Mutating a nanobody against ribosome-binding factor A

The target was bacterial ribosome-binding factor A: MPSTRLERIQEQLVQEISDILRREVRDPRIGFVTITGAKVSPDLRHARIFVSVLGTPEEQEAALAGLASASRFIRAAVARRVDLRVVPELRFVRDVSVERGIRIHELLEEAKREQPPPVTEPEHESGDDPGGGRGPASGA

The starting nanobody, numbered sequentially along its chain, was: EVQLVESGGGLVQAGESLRLSCAASGSISEITGMGWYRQPPGKQREGVAAIKSDGSLMYAESVKGRFAISKANAKNTVYLQMNSLRPEDTAVYYCKVLTRISMYWGQGTQVTVSS

Predicted structure:
């Protein structure tokens, strides 16, 4: 399945930022963060980096504060790792679609414990609530 | 400085179980959290489970009900019991430890689940 250039840059950012967080960042406020995705503006100047945090709401706030304070360092490290003339400015945000999707999947897994593939698509649609109208398109 | 050693990985069939261990040594004066990440082939590292000093347990939804994290405080060791393993659980599993002032990672142990 072919990917657009923008999608490849987004995937590369996720991979490189995940590795930078492991190898080069030590701030314990970041805690148990997972980088779940990236959305880069079409002009390649800005990127929202989506994160999921295993932790309490307070720990999630601390993680975002730690990531924000490391943002310039992470951007500089990305510049050494990717083939872009200008690396996007990074903003770390919570991945709310994963949180909503996880709840729906939990209910579905209880109903059918076989070998379903995990659904990574953001699921803001129907599950147990048919009245929600159209959900957003999947991030693809 | 803290060193982490993971063990317990291997090759198993779908539906089987494995138990991973991670022992912390060195300057371990105040561990505030211990946990596990995994990196599936061709994907980024993702958090799997964490246990905090107060005993609170956190799990990624993809493993809830199948994996159990626990620790032995006297040994500064964290465990991950992995039951009902599926091929999508195939990954390098990494231990991570938080202290008040830093974070530490293990070298990783391979888990391979064949169908």
């Amino acid at each position: 399945m072919p990917s657009t250039r923008l999608e490849r840059i987004q995937e590369q950012l996720v991979q490189e930022i995940s590795d930078i967080l492991r190898r080069e960042v030590r701030d314990p406020r970041i805690g148990f963060v997972t980088i779940t995705g990236a959305k880069v503006s079409p002009d390649l100047r800005h990127a929202r980096i989506f994160v999921s945090v295993l932790g309490t709401p307070e720990e999630q706030e601390a993680a975002l504060a730690g990531l924000a304070s490391a943002s310039r360092f992470i951007r500089a490290a990305v510049a050494r790792r990717v083939d872009l003339r200008v690396v996007p400015e990074l903003r770390f945000v919570r991945d709310v679609s994963v949180e909503r999707g996880i709840r729906i999947h939990e209910l579905l897994e209880e109903a059918k414990r076989e070998q379903p593939p995990p659904v990574t698509e953001p699921e803001h649609e129907s599950g147990d609530d048919p009245g929600g109208g159209r959900g957003p398109a999947s991030g693809a | 400085e803290v060193q982490l050693v993971e063990s317990g990985g291997g090759l198993v069939q779908a539906g089987e179980s494995l138990r991973l261990s991670c022992a912390a040594s060195g300057s371990i004066s105040e561990i505030t959290g211990m946990g596990w990440y995994r990196q599936p082939p061709g994907k980024q590292r993702e958090g799997v489970a964490a246990i905090k000093s107060d005993g609170s347990l956190m799990y990624a939804e993809s493993v809830k009900g199948r994996f159990a994290i626990s620790k032995a405080n006297a040994k500064n060791t964290v465990y991950l019991q992995m039951n009902s393993l599926r091929p999508e659980d195939t990954a390098v599993y990494y231990c991570k430890v938080l202290t008040r002032i830093s974070m530490y990672w293990g070298q990783g142990t391979q888990v391979t689940v064949s169908s």

All structures and outcomes described here were predicted by computer, and none was measured in an experiment.

Round 1 made the mutation Met103Arg in the binder's CDR3 loop. Met103 lay against target Arg26, Asp27 and Pro28, and its backbone hydrogen-bonded to that of Arg26. Predicted affinity declined steeply from that of the starting design, which remained the reference, the best design so far. The variant had no reliable binding position. A likely reason was that a positive charge had replaced a nonpolar side chain right beside the target's own Arg26.

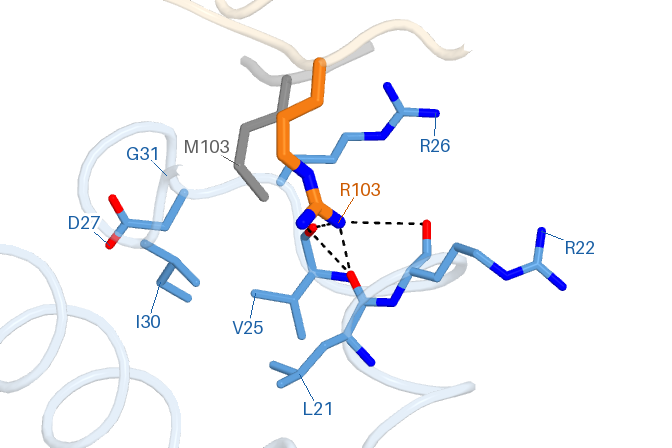
Met103Arg is shown with the old side chain in gray, the new one in orange and target residues in blue, including Arg22, Arg26 and Asp27. Throughout, dashed lines are the polar contacts of just the one model drawn; some don't hold up in repeat predictions, and the text doesn't count them.

Round 2 paired Gly33Trp in CDR1 with Ile101Leu in CDR3. Gly33 grazed target Phe32, while Ile101 just reached target Arg26 and Pro28. Together, the mutations were predicted to hurt binding badly, and the complex could not be modelled with confidence. Replacing glycine with the largest side chain may have disturbed CDR1, but the two effects could not be separated.

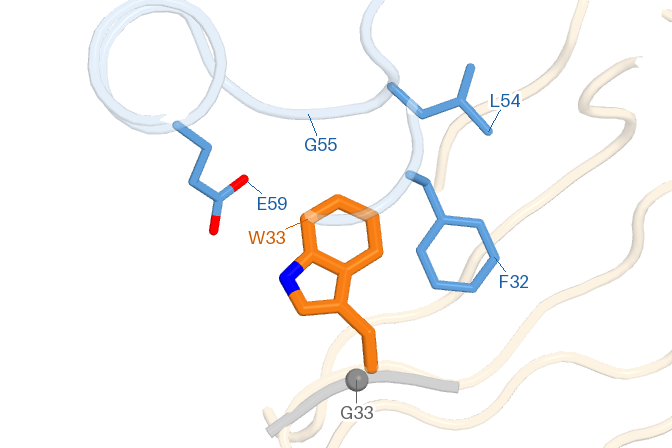
Gly33Trp is shown with target Phe32, Leu54, Gly55 and Glu59.

Round 3 tried Leu98Val in CDR3, where the leucine rested on target Gly31 and Phe32. Next to the reference, this variant was predicted to bind better, and it became the new reference. Val98 kept the contact with Phe32 and met Pro28 in place of Gly31, which binder Met103 now reached. The shorter, still hydrophobic side chain probably let CDR3 settle more closely around this target loop.

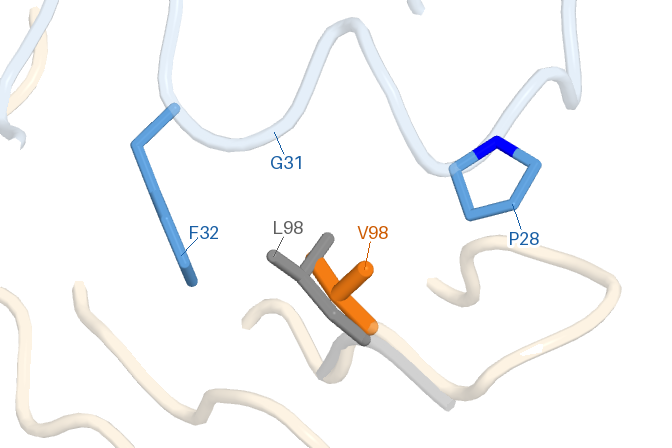
Leu98Val is shown with target Pro28, Gly31 and Phe32.

Round 4 examined Arg100Ser, at a CDR3 position that only brushed target Pro28. Modelled binding was essentially unaffected, and the mutation was not kept. Serine touched Pro28 just as lightly, suggesting that arginine's length and charge added little to the interface.

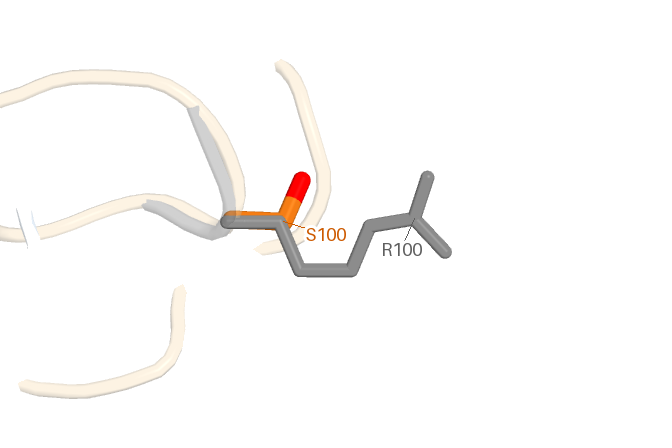
Arg100Ser is shown, with no target residue near enough to draw.

Round 5 combined Gly35Tyr in CDR1 with Arg100Gly. The old residues made only glancing contact, Gly35 with target Phe32 and Arg100 with target Pro28. The prediction was for a far worse binder, and both mutations were dropped. No dependable pose emerged. Tyrosine might have crowded Phe32, or glycine might have loosened CDR3, but this round alone could not assign the blame.

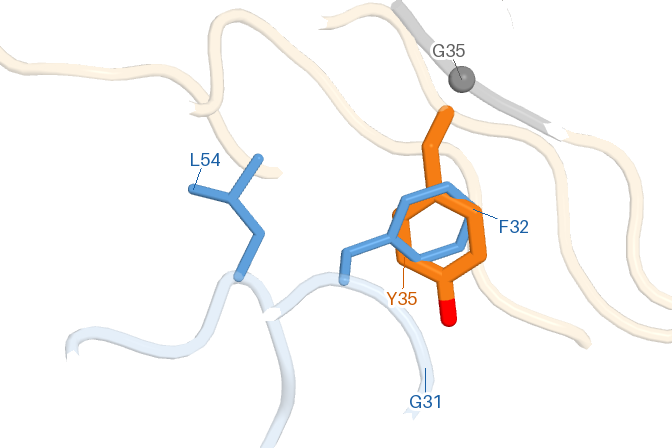
Gly35Tyr is shown with target Gly31, Phe32 and Leu54, with the variant overlaid on the earlier design's pose.

Round 6 tested Arg100Gly alone, again replacing the arginine that skimmed target Pro28. With this mutation, the computed interaction was severely undermined. Gly100 still skimmed Pro28, so the contacts did not explain the loss. Since serine had been tolerated, the cause may have lain in the backbone: glycine allows many more conformations, which can make a loop costlier to hold in its binding shape.

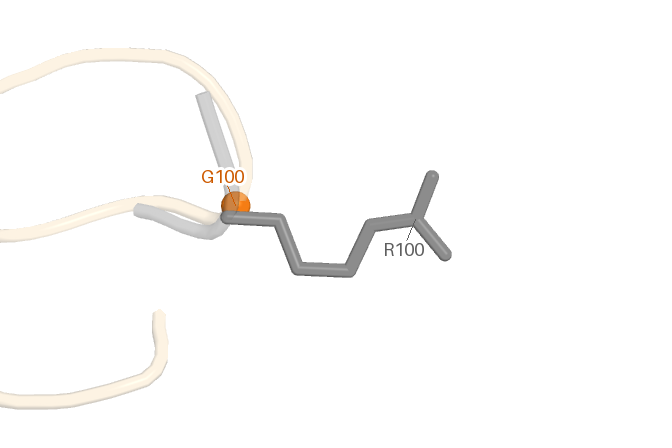
Arg100Gly is shown with the old binder overlaid on the new pose and no target residue close enough to draw.

Round 7 introduced Val98Asn and Arg100Leu. Val98 sat against target Pro28 and Phe32, whereas Arg100 scarcely reached Pro28. Predicted affinity fell far below that of the reference, and the binder could not be placed reliably. Asparagine's polar amide was plausibly a poor partner for the proline and phenylalanine rings, although the leucine could also have contributed.

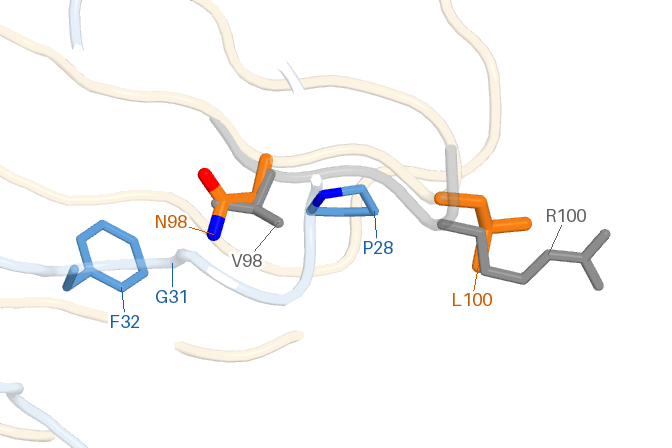
Val98Asn and Arg100Leu are shown with target Pro28, Gly31 and Phe32.

Round 8 turned to CDR2 with Lys52Ser and Met58Gly. Lys52 leaned on target Phe32 and formed a salt bridge with target Glu59, while Met58 covered target Leu54 and Gly55. The pair was predicted to help binding and joined Val98 in the reference.

Ser52 now only grazed Glu59, and Gly58 hardly reached Leu54 and Gly55. The binder shifted, with its Gln44 leaving target Val14 and its Met103 leaving target Gly31. These losses did not account for the gain. Removing two long side chains perhaps allowed a more comfortable overall fit, but neither mutation could be credited alone.

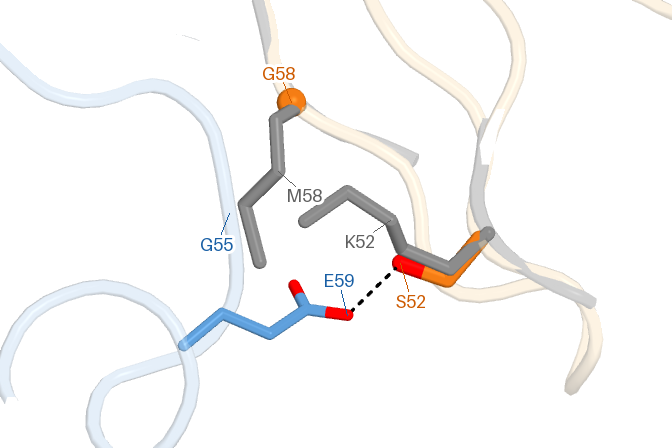
Lys52Ser and Met58Gly are shown with target Gly55 and Glu59, with the old binder overlaid on the new pose.

Round 9 made Gly33Ser, at the CDR1 glycine on the edge of target Phe32. Compared with the reference, the variant was expected to bind far worse, and it gave no trustworthy complex. That so small an addition cost so much suggested that a hydroxyl was unwelcome near the aromatic ring, or that the loop relied on a backbone shape favored by glycine.

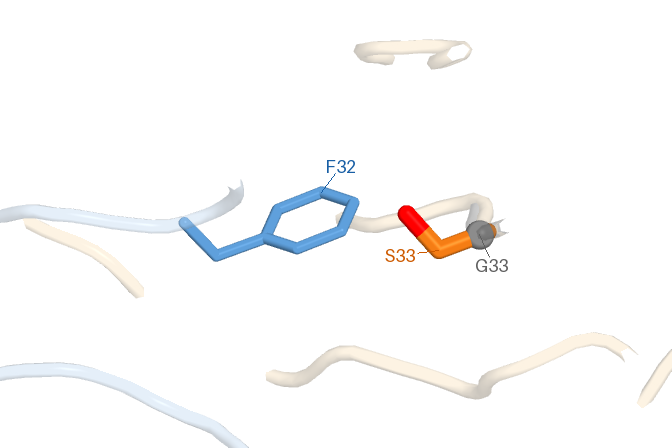
Gly33Ser is shown with target Phe32, with the variant overlaid on the earlier design's pose.

Round 10 examined Lys96Met in CDR3. The lysine hydrogen-bonded to the backbone of target Gly31 and lay along target Phe32. Predicted binding was greatly diminished, leaving no reliable structure to inspect. Methionine resembles lysine's hydrocarbon stem but has no amino group to donate a hydrogen bond, so losing the link to Gly31 was a likely cause.

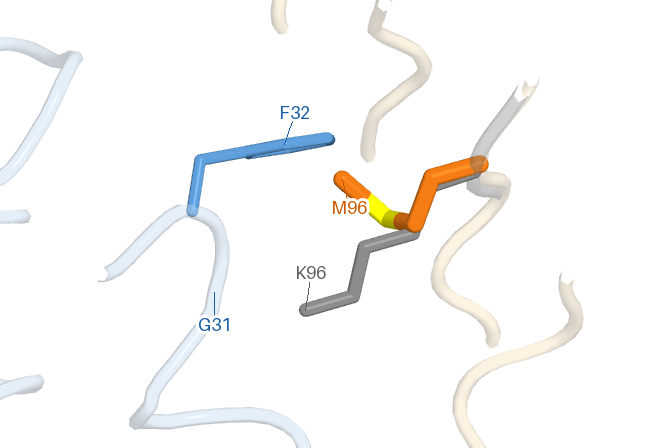
Lys96Met is shown with target Gly31 and Phe32, with the variant placed on the earlier design's pose.

Round 11 tried Met103Asp, replacing a methionine that in this reference rested on target Arg26 and Pro28. The variant was computed to be a much poorer binder, with an uncertain position on the target. Aspartate could in principle pair with Arg26, but any such attraction apparently failed to make up for methionine's reach and nonpolar surface.

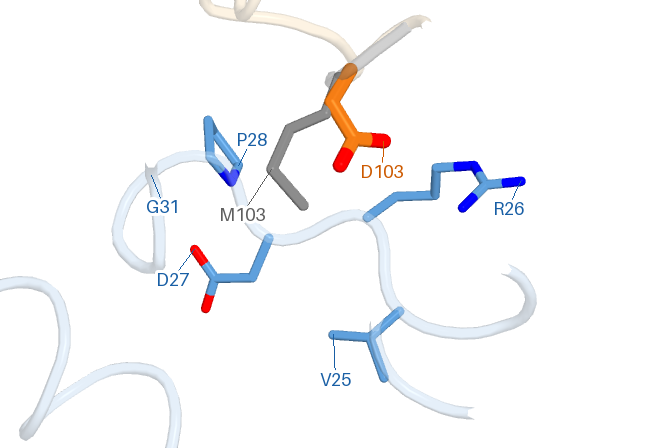
Met103Asp is shown near target Arg26, Asp27 and Pro28, with the variant placed on the earlier design's pose.

Round 12 put a longer acid in place of the same methionine, beside target Arg26 and Pro28, with Met103Glu. The modelled interaction was badly weakened by it, and again no convincing pose was found. Extra length had not rescued the negative charge. With arginine, aspartate and glutamate all faring poorly, the simplest reading was that this site preferred nonpolar packing to a charge of either sign.

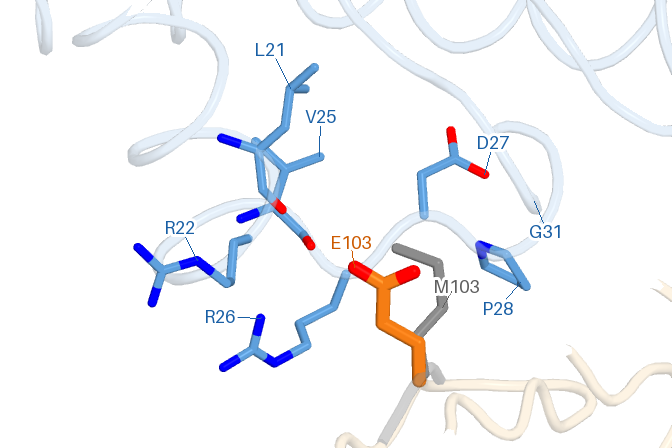
Met103Glu is shown near target Arg22, Arg26, Asp27 and Pro28, with the variant overlaid on the earlier design's pose.

Round 13 made Lys96Gln, at the lysine that engaged target Phe32 and the backbone of target Gly31. Expected affinity dropped sharply from the reference, and the new contacts could not be read with confidence. Glutamine can donate hydrogen bonds, but it is shorter than lysine and neutral. Taken with the methionine result, this suggested a need for lysine's reach and charged tip together.

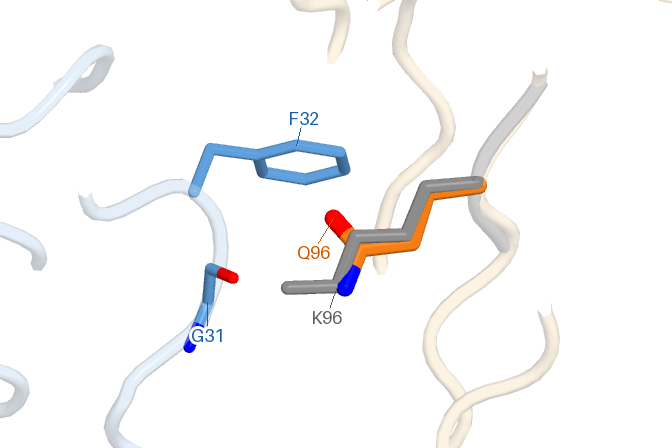
Lys96Gln is shown with target Gly31 and Phe32, with the variant overlaid on the earlier design's pose.

Round 14 returned to CDR2 with Gly58Ser, where the glycine made only faint contact with target Leu54 and Gly55. The mutation was predicted to help binding, and the variant became the reference. Ser58 nestled against Leu54 and hydrogen-bonded to the backbone of Gly55. The pose also shifted, bringing binder Val98 and Met103 onto target Gly31. A small polar side chain probably anchored CDR2 without restoring the bulk of the original methionine.

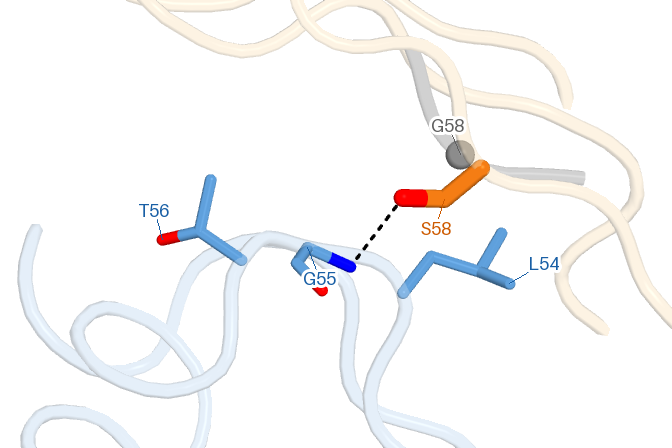
Gly58Ser is shown with target Leu54, Gly55 and Thr56.

Round 15 tested Gly33Leu, at the glycine that still lightly touched target Phe32. Beside the reference, the variant was predicted to bind worse. Leu33 did press on Phe32, but binder Val98 lost its contacts with target Gly31 and Phe32, and binder Met103 also lost Gly31. Leucine seemed to compete with CDR3 for the same patch, so its new contact came at the expense of established ones.

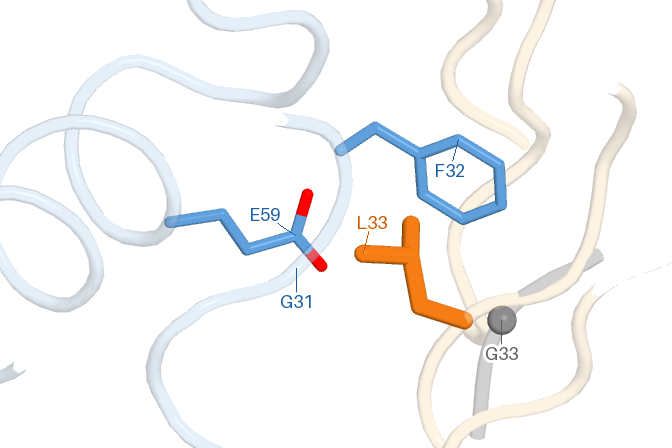
Gly33Leu is shown with target Gly31, Phe32 and Glu59.

Round 16 examined Tyr59Arg in CDR2, where the tyrosine just reached target Leu54. Computed binding was about the same, and the tyrosine stayed. Arginine made equally slight contact with Leu54, so this side chain probably lay too far to the edge for its chemistry to matter much.

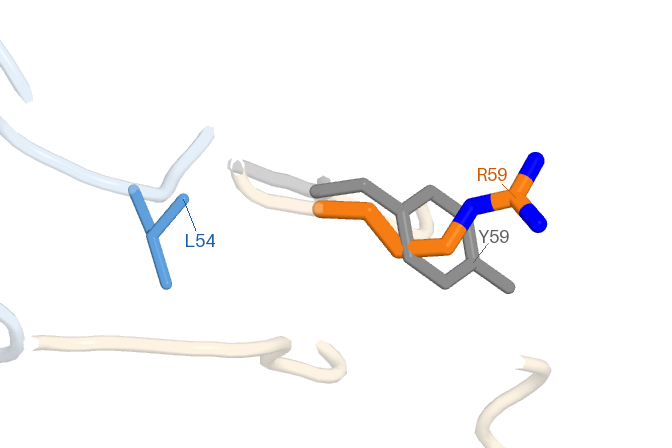
Tyr59Arg is shown with target Leu54.

Round 17 made Ser53Asn, at a CDR2 serine that brushed target Glu59. The prediction was for a roughly neutral change, and it was not carried forward. The binder shifted, and the backbone of Asn53 formed a hydrogen bond with Glu59. Such a bond may bring little net gain when it replaces bonds to water.

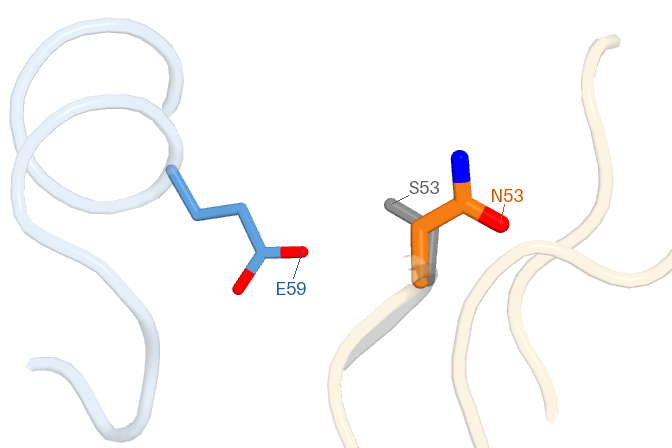
Ser53Asn is shown with target Glu59, with the old binder overlaid on the new pose.

Round 18 tried Ile101Asn in CDR3, where the isoleucine skirted target Arg26 and Pro28. The mutation left the predicted interaction largely undisturbed, and the reference was retained. Asparagine kept the same marginal contacts, suggesting that isoleucine's hydrophobic surface had been doing little work.

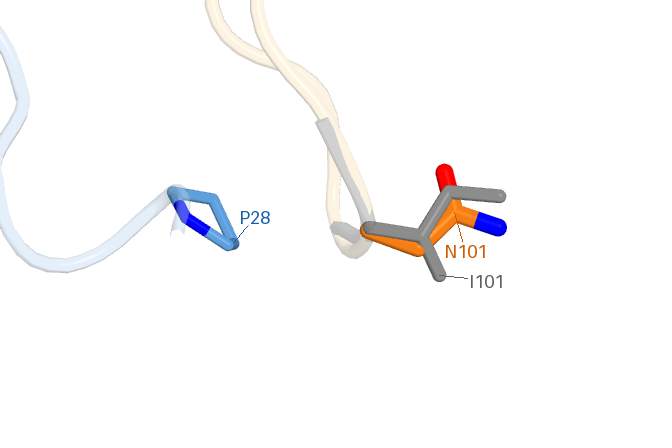
Ile101Asn is shown with target Pro28, with the old binder overlaid on the new pose.

The best design overall came from round 14. It differed from the start by Lys52Ser, Met58Ser (by way of glycine) and Leu98Val, had a confidently modelled interface, and was predicted to bind far better than the starting nanobody. Its sequence was: EVQLVESGGGLVQAGESLRLSCAASGSISEITGMGWYRQPPGKQREGVAAISSDGSLSYAESVKGRFAISKANAKNTVYLQMNSLRPEDTAVYYCKVVTRISMYWGQGTQVTVSS

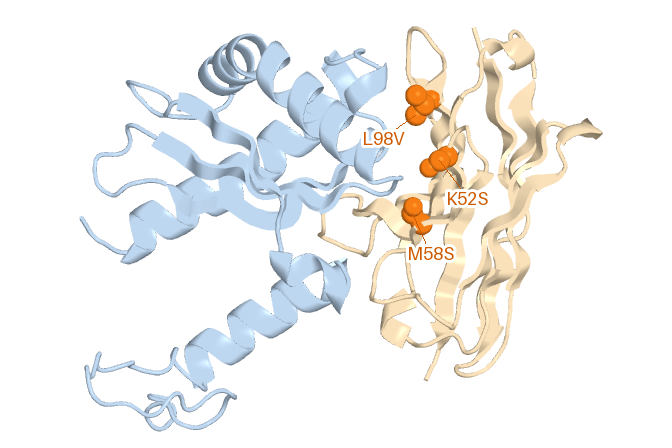
The whole final complex is shown with the target in pale blue, the binder in pale orange and the side chains that differ from the start as orange spheres.

The predictions favored a binder fitted closely around the target loop from Arg26 to Phe32. In CDR3, that meant a compact hydrophobic valine at 98, a nonpolar methionine at 103, and a lysine at 96 reaching the backbone of target Gly31. In CDR2 they favored small polar residues, with Ser52 hydrogen-bonding to target Glu59 and Ser58 to the backbone of target Gly55. Untested binder positions completed the interface: Ala50 met target Phe32 and Leu54, Tyr37 met Phe32 and Val33, Gly47 bonded to Thr34, Gln44 touched Gln15, and Arg45 and Trp105 lay against Arg22, the former despite their like charges.

The predictions argued against a charge at binder position 103, replacing Lys96 or Gly33, and glycine at 100. Tyrosine at 35 and asparagine at 98 were suspect, though each was tried only with a second mutation. The peripheral positions 53, 59, 100 and 101 each accepted a polar substitute, but with no predicted gain.